The starting design, a 64-residue minibinder, lay with both of its helices against the target, an archaeal CMP/dCMP-type deaminase domain-containing protein.

Target sequence: MSQQFLAWVAVSMGKIERPSLESLIMDFAMSLTRRATCKRAQFSCVVTSEDMTQIYGFGYNGTARGFSHDDCKFDQPGNCQCVHAEQNALIKVRVNDPRKVVFVTGQPCVTCAKLIINSGASKVYYRSAYRSDEGLELFKKAGVEIERV

Starting design: QNDFGDDDEENELLARDMAAFIRYVERMIRQGMNDRRTRRLLASLEYYYEQMRQTVEERRRRQQ

Computed backbone of the complex, before any changes:
């Protein structure tokens, strides 16, 4: 989608409601999904400060560094051999902030939810209810806020 | 330093996507979303973008 088209739509409507900061960051996360190397599913994750003004890290799903996606054996639902977007984002976070905010384009699996909890997240935003709610149930038990955006 | 991987073509595409998003945030600021939090987010994005650009340039020089 071109930037000129987005600008034209905004001007033509005259009163486009301004997006929230969390909505802007989710839009960024959504734009990153096209970088994912898995052909079956494309996800991204962005990690920020609690006030959402600092980007701590981000990532998208794909093969391990140095591996070709041609070696991916993604034959079954839920049997992805790629590194998950959440994992790729979290390993790039270099701060020990205990109240991070995490944006995931799709609901995290149980393993990724546990990693998000242990990383010190206070809130998780998600866009797509792509998979079961098991990860979201873990956030509820851990006292991590959850919001769909 | 190099948190973006070793694929120069992929890193350049990611940098382009980030630059496009930076321009989008700049437009939102011009249209009235010019509060301190939004300006701080823009600065954070610009810092990340610059780190990506430097990483790509350093790899390109080493490969010559």
């Amino acid at each position: 989608m071109s930037q000129q088209f987005l600008a034209w739509v905004a001007v033509s409507m005259g009163k486009i409601e301004r997006p929230s900061l969390e909505s802007l960051i989710m839009d960024f996360a959504m734009s990153l999904t096209r970088r994912a190397t898995c052909k079956r599913a494309q996800f991204s994750c962005v990690v920020t400060s609690e006030d959402m003004t600092q980007i701590y890290g981000f990532g998208y799903n794909g093969t391990a560094r140095g591996f070709s996606h041609d070696d991916c054996k993604f034959d079954q639902p839920g049997n992805c051999q790629c590194v998950h977007a959440e994992q790729n984002a979290l390993i790039k976070v270099r701060v020990n902030d205990p109240r991070k905010v995490v944006f995931v384009t799709g609901q995290p699996c149980v393993t990724c939810a546990k990693l998000i909890i242990n990383s010190g997240a206070s809130k998780v935003y998600y866009r797509s209810a792509y998979r079961s709610d098991e990860g979201l149930e873990l956030f509820k038990k851990a006292g991590v806020e959850i919001e769909r955006v | 330093q190099n948190d973006f991987g070793d694929d120069d073509e992929e890193n350049e595409l990611l940098a382009r996507d980030m630059a496009a998003f930076i321009r989008y945030v700049e437009r939102m600021i011009r249209q009235g979303m010019n509060d301190r939090r939004t300006r701080r987010l823009l600065a954070s994005l610009e810092y990340y973008y610059e780190q990506m650009r430097q990483t790509v340039e350093e790899r390109r020089r080493r490969q010559q």

Binder helix 1 set nonpolar side chains against target Leu24, Phe28, Phe58 and Tyr60, and acidic ones against target Arg34 and Arg35. Helix 2 followed the target from Asp51 to Phe58. All complexes here were modeled, so every binding outcome is a prediction, not a measurement.

Each trial was compared with the incumbent, the best design up to that point. Mutations always refer to the binder.

Trial 1, Met28Leu, replaced a helix 1 methionine that rested on target Pro19. So edited, the binder was predicted to bind more strongly, and it became the incumbent. Leucine kept that contact and added target Leu24, which binder Leu41 also reached. The branched side chain probably fitted this nonpolar patch more snugly.

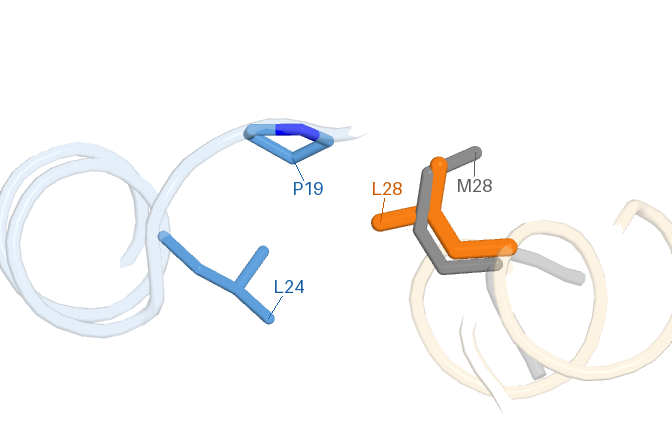
Met28Leu, with the old side chain in gray, the new one in orange, and target Pro19 and Leu24 in blue. Dashes in these pictures mark polar contacts in a single prediction; a bond that most other predictions lack is treated as absent in the text.

Trial 2, Tyr24Met, exchanged a ring that lay against target Leu24. The variant's predicted engagement faded. Methionine only grazed that leucine, and binder Val25 and Leu41 lost contact with it, suggesting that the rigid ring supported the surrounding packing.

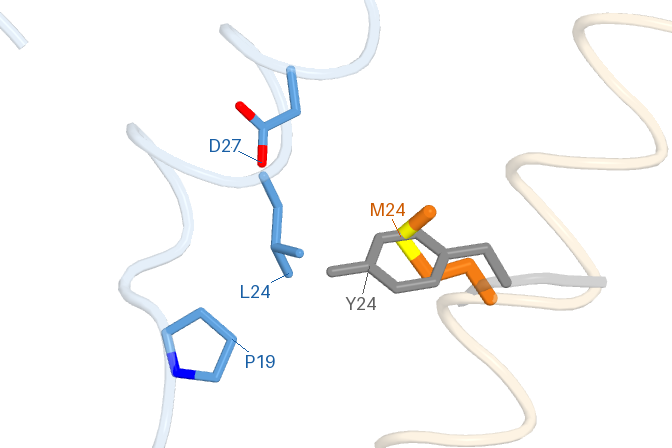
Tyr24Met beside target Pro19, Leu24 and Asp27.

Trial 3, Leu13Ile, altered a helix 1 residue that leaned on target Arg35. It was likely a large setback. Isoleucine still met the arginine, but binder Leu14, Phe21 and Leu45 lost contact with target Arg35, Asp27 and Phe28, respectively. Branching close to the backbone may have disturbed how this particular design sat.

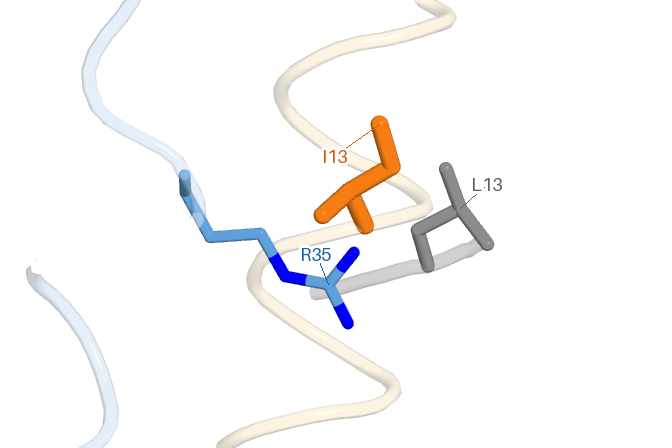
Leu13Ile beside target Arg35.

Trial 4, Leu41Thr, put a small polar residue where helix 2 touched target Leu24, Ile25 and Ile55. The modeled interaction roughly matched the incumbent's, and the mutation was not kept. Threonine touched target Leu21 and hydrogen-bonded to the backbone of target Met52. The leucine's broader contacts were apparently dispensable.

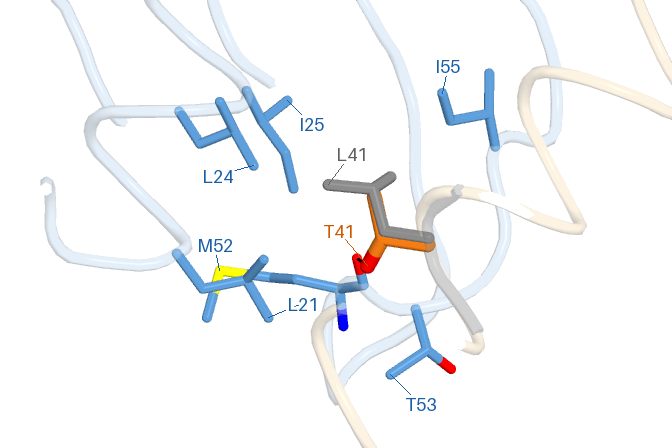
Leu41Thr among target Leu21, Leu24, Ile25, Met52 and Ile55.

Trial 5, Phe21Gln, replaced a helix 1 ring seated against target Leu24, Asp27 and Phe28. With this mutation, the binder was expected to bind far less strongly. Glutamine retained only target Phe28, and binder Val25 parted from target Leu24. A flexible amide was presumably poor cover for this largely hydrophobic surface.

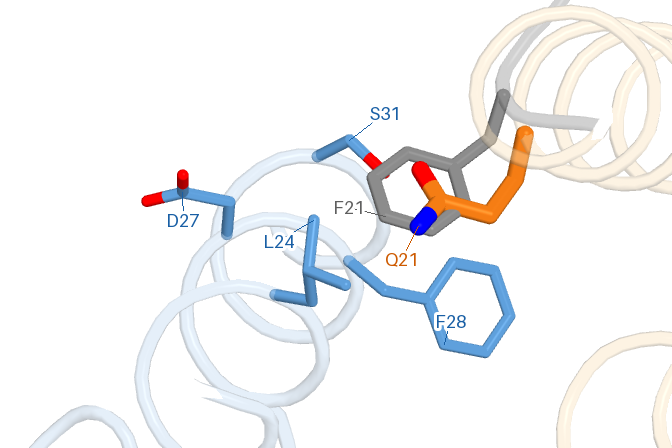
Phe21Gln facing target Leu24, Asp27, Phe28 and Ser31.

Trial 6, Leu13Glu, introduced an acid where leucine lay along target Arg35. Engagement likely remained steady, and the incumbent stood. Glutamate formed a salt bridge with the arginine, perhaps an even trade for the nonpolar contact, since charged groups must shed water to pair.

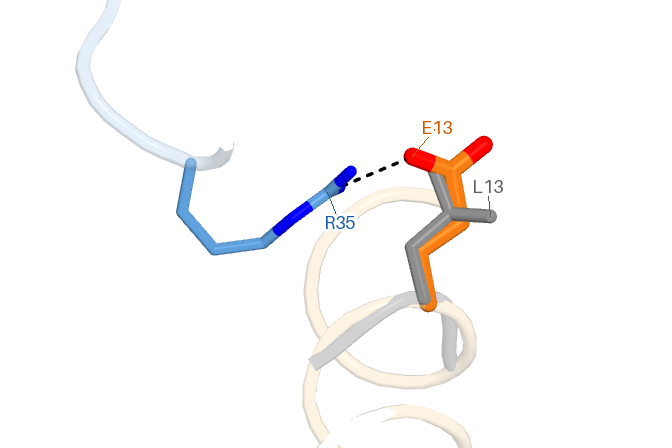
Leu13Glu next to target Arg35.

Trial 7, Met52Ala, shortened a helix 2 residue with no lasting target contact. It was a predicted improvement and was carried forward. Alanine had no stable partner either, although binder Ser44 gained a hydrogen bond to target Gln54. Any benefit was probably indirect, possibly through alanine's strong preference for helices.

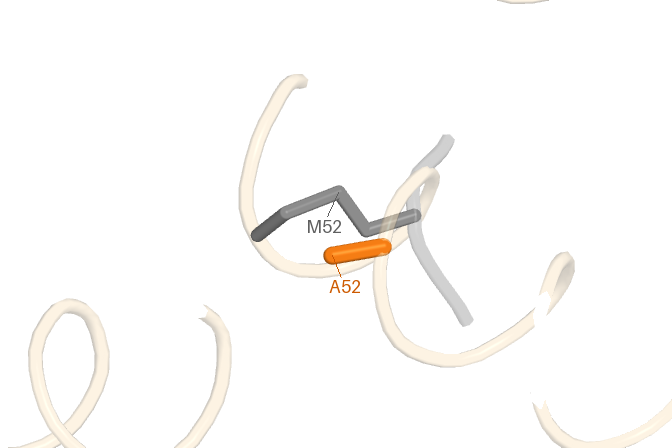
Met52Ala on the binder, with no target residue near enough to draw.

Trial 8, Gln31Arg, added a charge late in helix 1, where glutamine brushed target Val11. The computed interaction was on a par with that of the incumbent, which stayed. Arginine merely skimmed target Met13 and Gly14, apparently too lightly to matter.

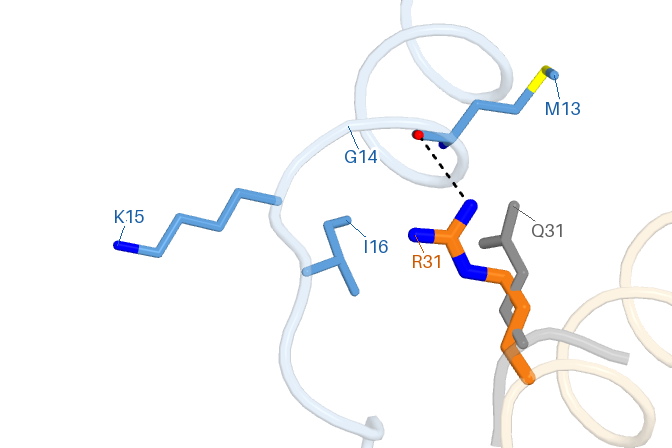
Gln31Arg near target Met13, Gly14, Lys15 and Ile16.

Trial 9, Asp3Gln, changed a residue in the binder's opening loop that had a salt bridge with target Arg94 and a backbone hydrogen bond to target Lys92. The edited binder was predicted to bind more strongly and took over as incumbent. Glutamine hydrogen-bonded to the backbone of target Phe58 and rested against both that residue and Lys92. This attachment to the target strand may have outweighed the losses, which included the salt bridge from binder Glu10 to target Arg35.

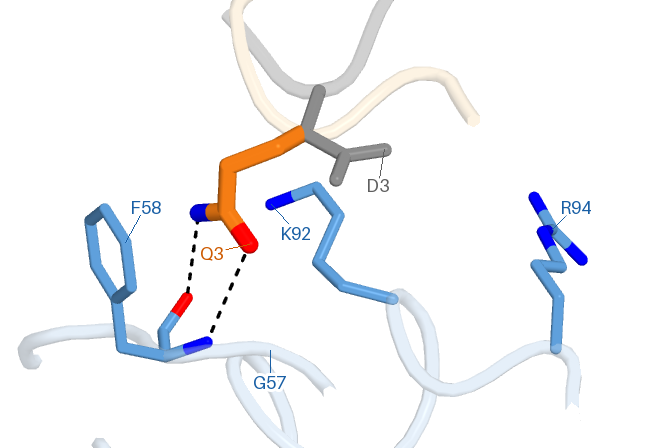
Asp3Gln with target Gly57, Phe58, Lys92 and Arg94.

Trial 10, Tyr48Ile, replaced a helix 2 tyrosine that touched target Ile55 and Phe58 and hydrogen-bonded to the backbone of target Ile55 and Tyr56. Modeled engagement weakened. Isoleucine preserved the nonpolar contacts but could not supply the hydrogen bonds, the likely source of the decline.

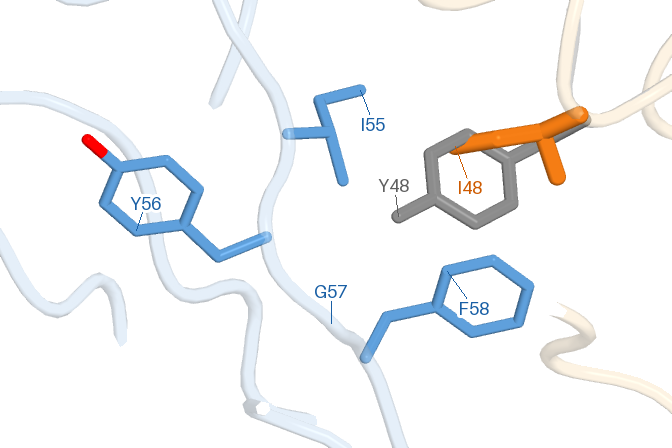
Tyr48Ile against target Ile55, Tyr56, Gly57 and Phe58.

Trial 11 applied Leu13Ile to the updated incumbent, whose leucine still leaned on target Arg35. This time it was likely a wash, and it was not retained. Isoleucine kept the contact, while binder Glu10 regained its salt bridge to that arginine and binder Asp17 lost its own. Binder Leu14 also came away from target Arg35 and Tyr60. The contacts did not clearly explain the contrast with trial 3, but the mutation's cost evidently depended on the rest of the design.

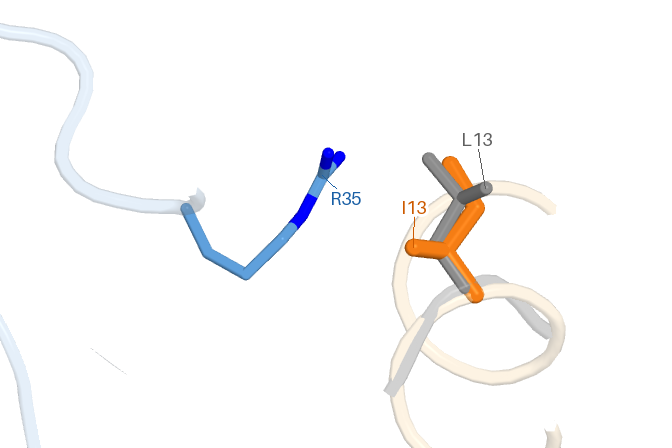
Leu13Ile alongside target Arg35.

Trial 12, Arg27Lys, swapped basic residues where helix 1 touched target Ile16. Carrying lysine, the binder formed a predicted interaction about equal to the incumbent's, and arginine stayed. Lysine found no consistent partner, so the original contact probably contributed little.

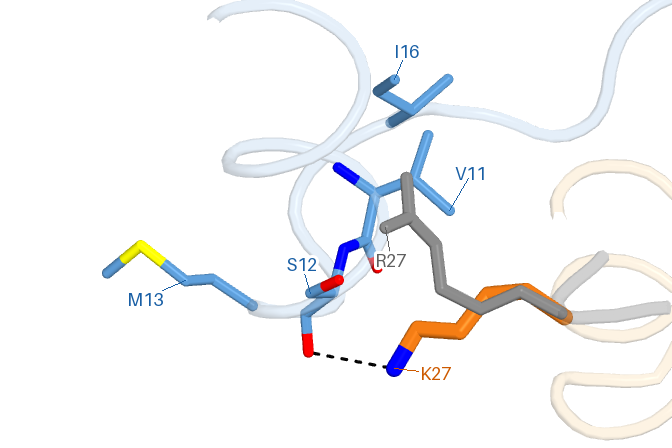
Arg27Lys near target Val11, Ser12, Met13 and Ile16.

Trial 13, Leu41Ala, trimmed a side chain that by then reached target Leu21, Leu24, Ile25 and Ile55. The binder was expected to bind about as strongly, leaving the incumbent in place. Alanine only just reached target Leu21, Met52 and Thr53. Together with the threonine result, this suggested that bulk was optional here, however well connected the leucine looked.

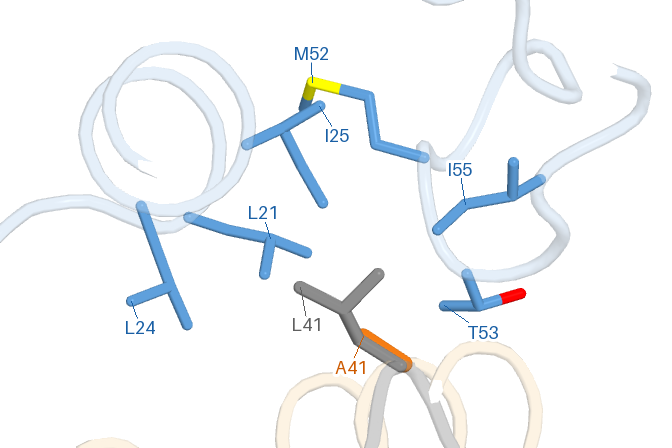
Leu41Ala among target Leu21, Leu24, Ile25, Met52, Thr53 and Ile55.

Trial 14, Tyr48Asn, put a short amide in place of the ring that spanned target Ile55 and Phe58 and bonded to the nearby backbone. Engagement likely diminished. Asparagine touched only target Phe58 and made none of the hydrogen bonds. As with isoleucine, the probable lack was tyrosine's combination of a broad ring and a far-reaching hydroxyl.

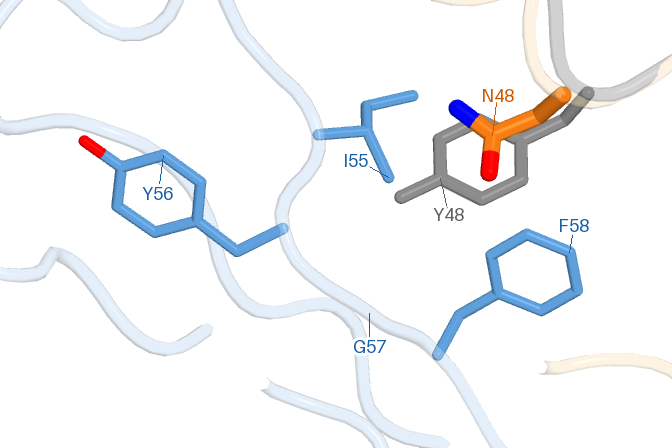
Tyr48Asn beside target Ile55, Tyr56, Gly57 and Phe58.

Trial 15, Leu14Glu, placed an acid where helix 1 met target Arg35 and Tyr60. It was predicted to be a major setback. The binder shifted on the target, leaving glutamate against target Phe58. Binder Gln3 and Phe4 both left that ring, with Phe4 moving to target Asn88 and Ile91. A charge was probably hard to accommodate on this aromatic surface.

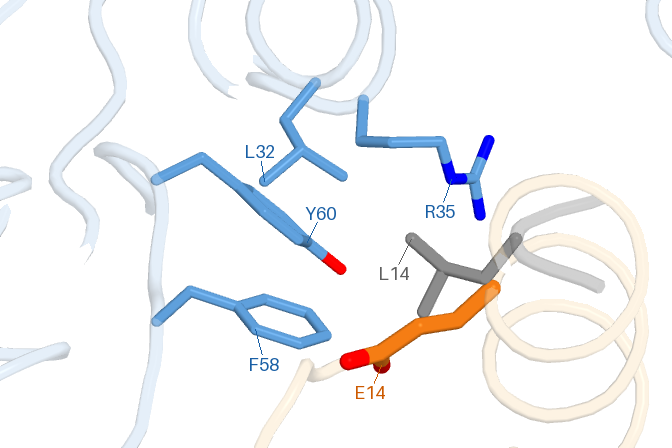
Leu14Glu with target Leu32, Arg35, Phe58 and Tyr60.

Trial 16, Gln31Phe, replaced a glutamine that now lay on target Ile16. The modeled interaction was comparable to the incumbent's, and the mutation was set aside. Phenylalanine made no persistent contact. Like the arginine result, this pointed to a peripheral position.

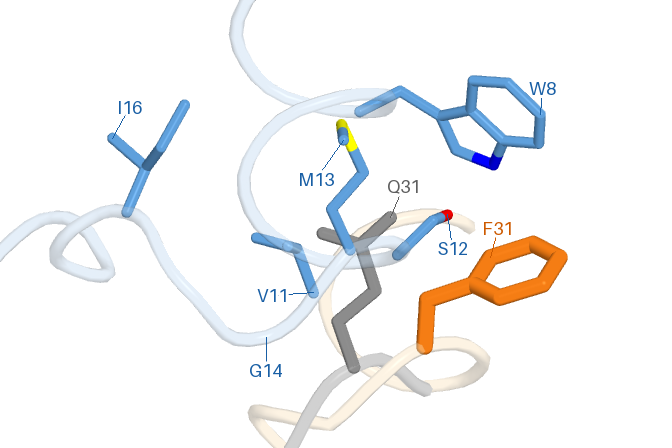
Gln31Phe near target Trp8, Val11, Met13 and Ile16.

Trial 17, Arg40Ser, changed a helix 2 arginine that paired with target Asp51 and touched target Thr53. With serine, the binder was predicted to bind about as strongly, so the incumbent held. The threonine contact survived and the salt bridge did not, implying that this ion pair offered little net benefit.

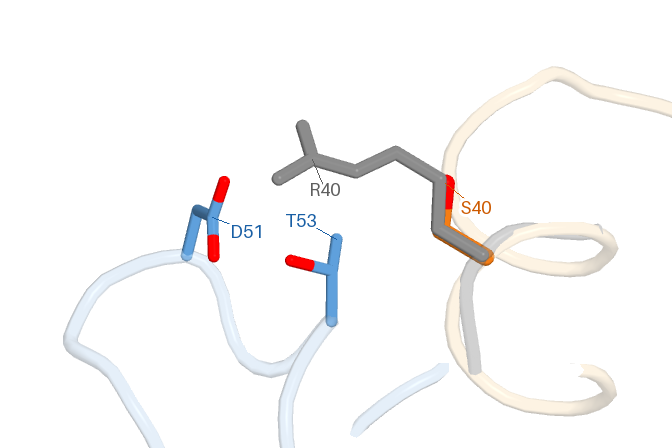
Arg40Ser beside target Asp51 and Thr53.

Trial 18, Gln51Glu, added a charge at a helix 2 position with no regular target partner. Computed engagement stayed level, and the mutation was not adopted. Glutamate likewise made no lasting contact, consistent with a site outside the interface.

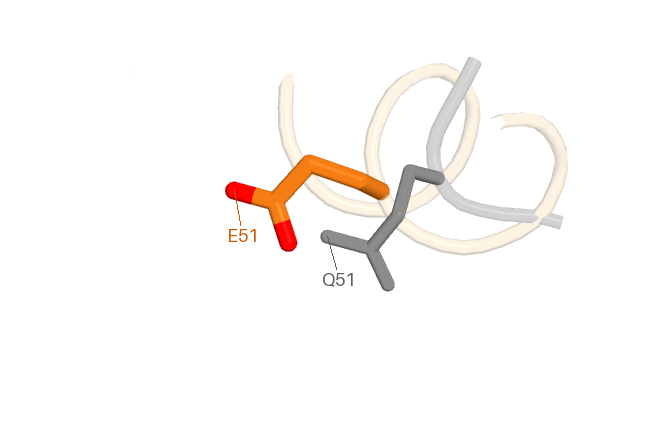
Gln51Glu on the binder, with no target residue within drawing range.

The best design overall was Asp3Gln+Met28Leu+Met52Ala. It was predicted to bind far better than the start, and its interface was modeled with confidence.

Final sequence: QNQFGDDDEENELLARDMAAFIRYVERLIRQGMNDRRTRRLLASLEYYYEQARQTVEERRRRQQ

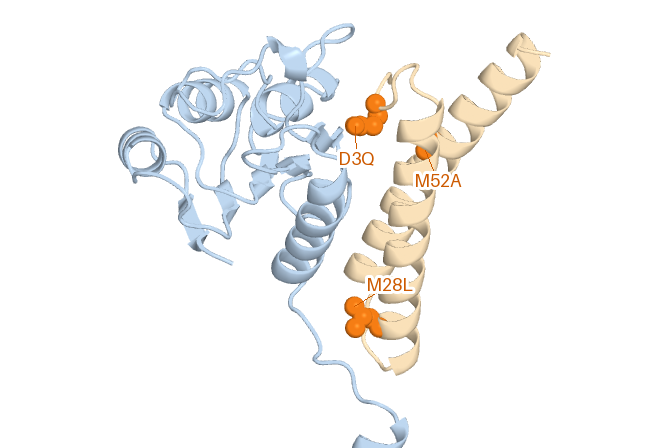
The whole final complex, with the target in pale blue, the binder in pale orange, and side chains that differ from the start as orange spheres.

For this target, the predictions favored a hydrophobic face on binder helix 1: Leu14 against target Arg35 and Tyr60, aromatic Phe21 over target Leu24 and Phe28, Tyr24 on target Leu24, and Leu28 reaching target Pro19 and Leu24. They also favored side chains that both packed against and hydrogen-bonded to the target's Ile55 to Phe58 stretch, as binder Tyr48 and Gln3 did. Away from the interface, alanine was preferred to methionine at binder position 52.

Binder positions 27, 31, 40, 41 and 51 tolerated the substitutions tried, while position 13 accepted glutamate but took isoleucine in only one of two backgrounds. The predictions argued against giving up either tyrosine at binder positions 24 and 48, and strongly against an acid at position 14 or a polar amide in place of Phe21.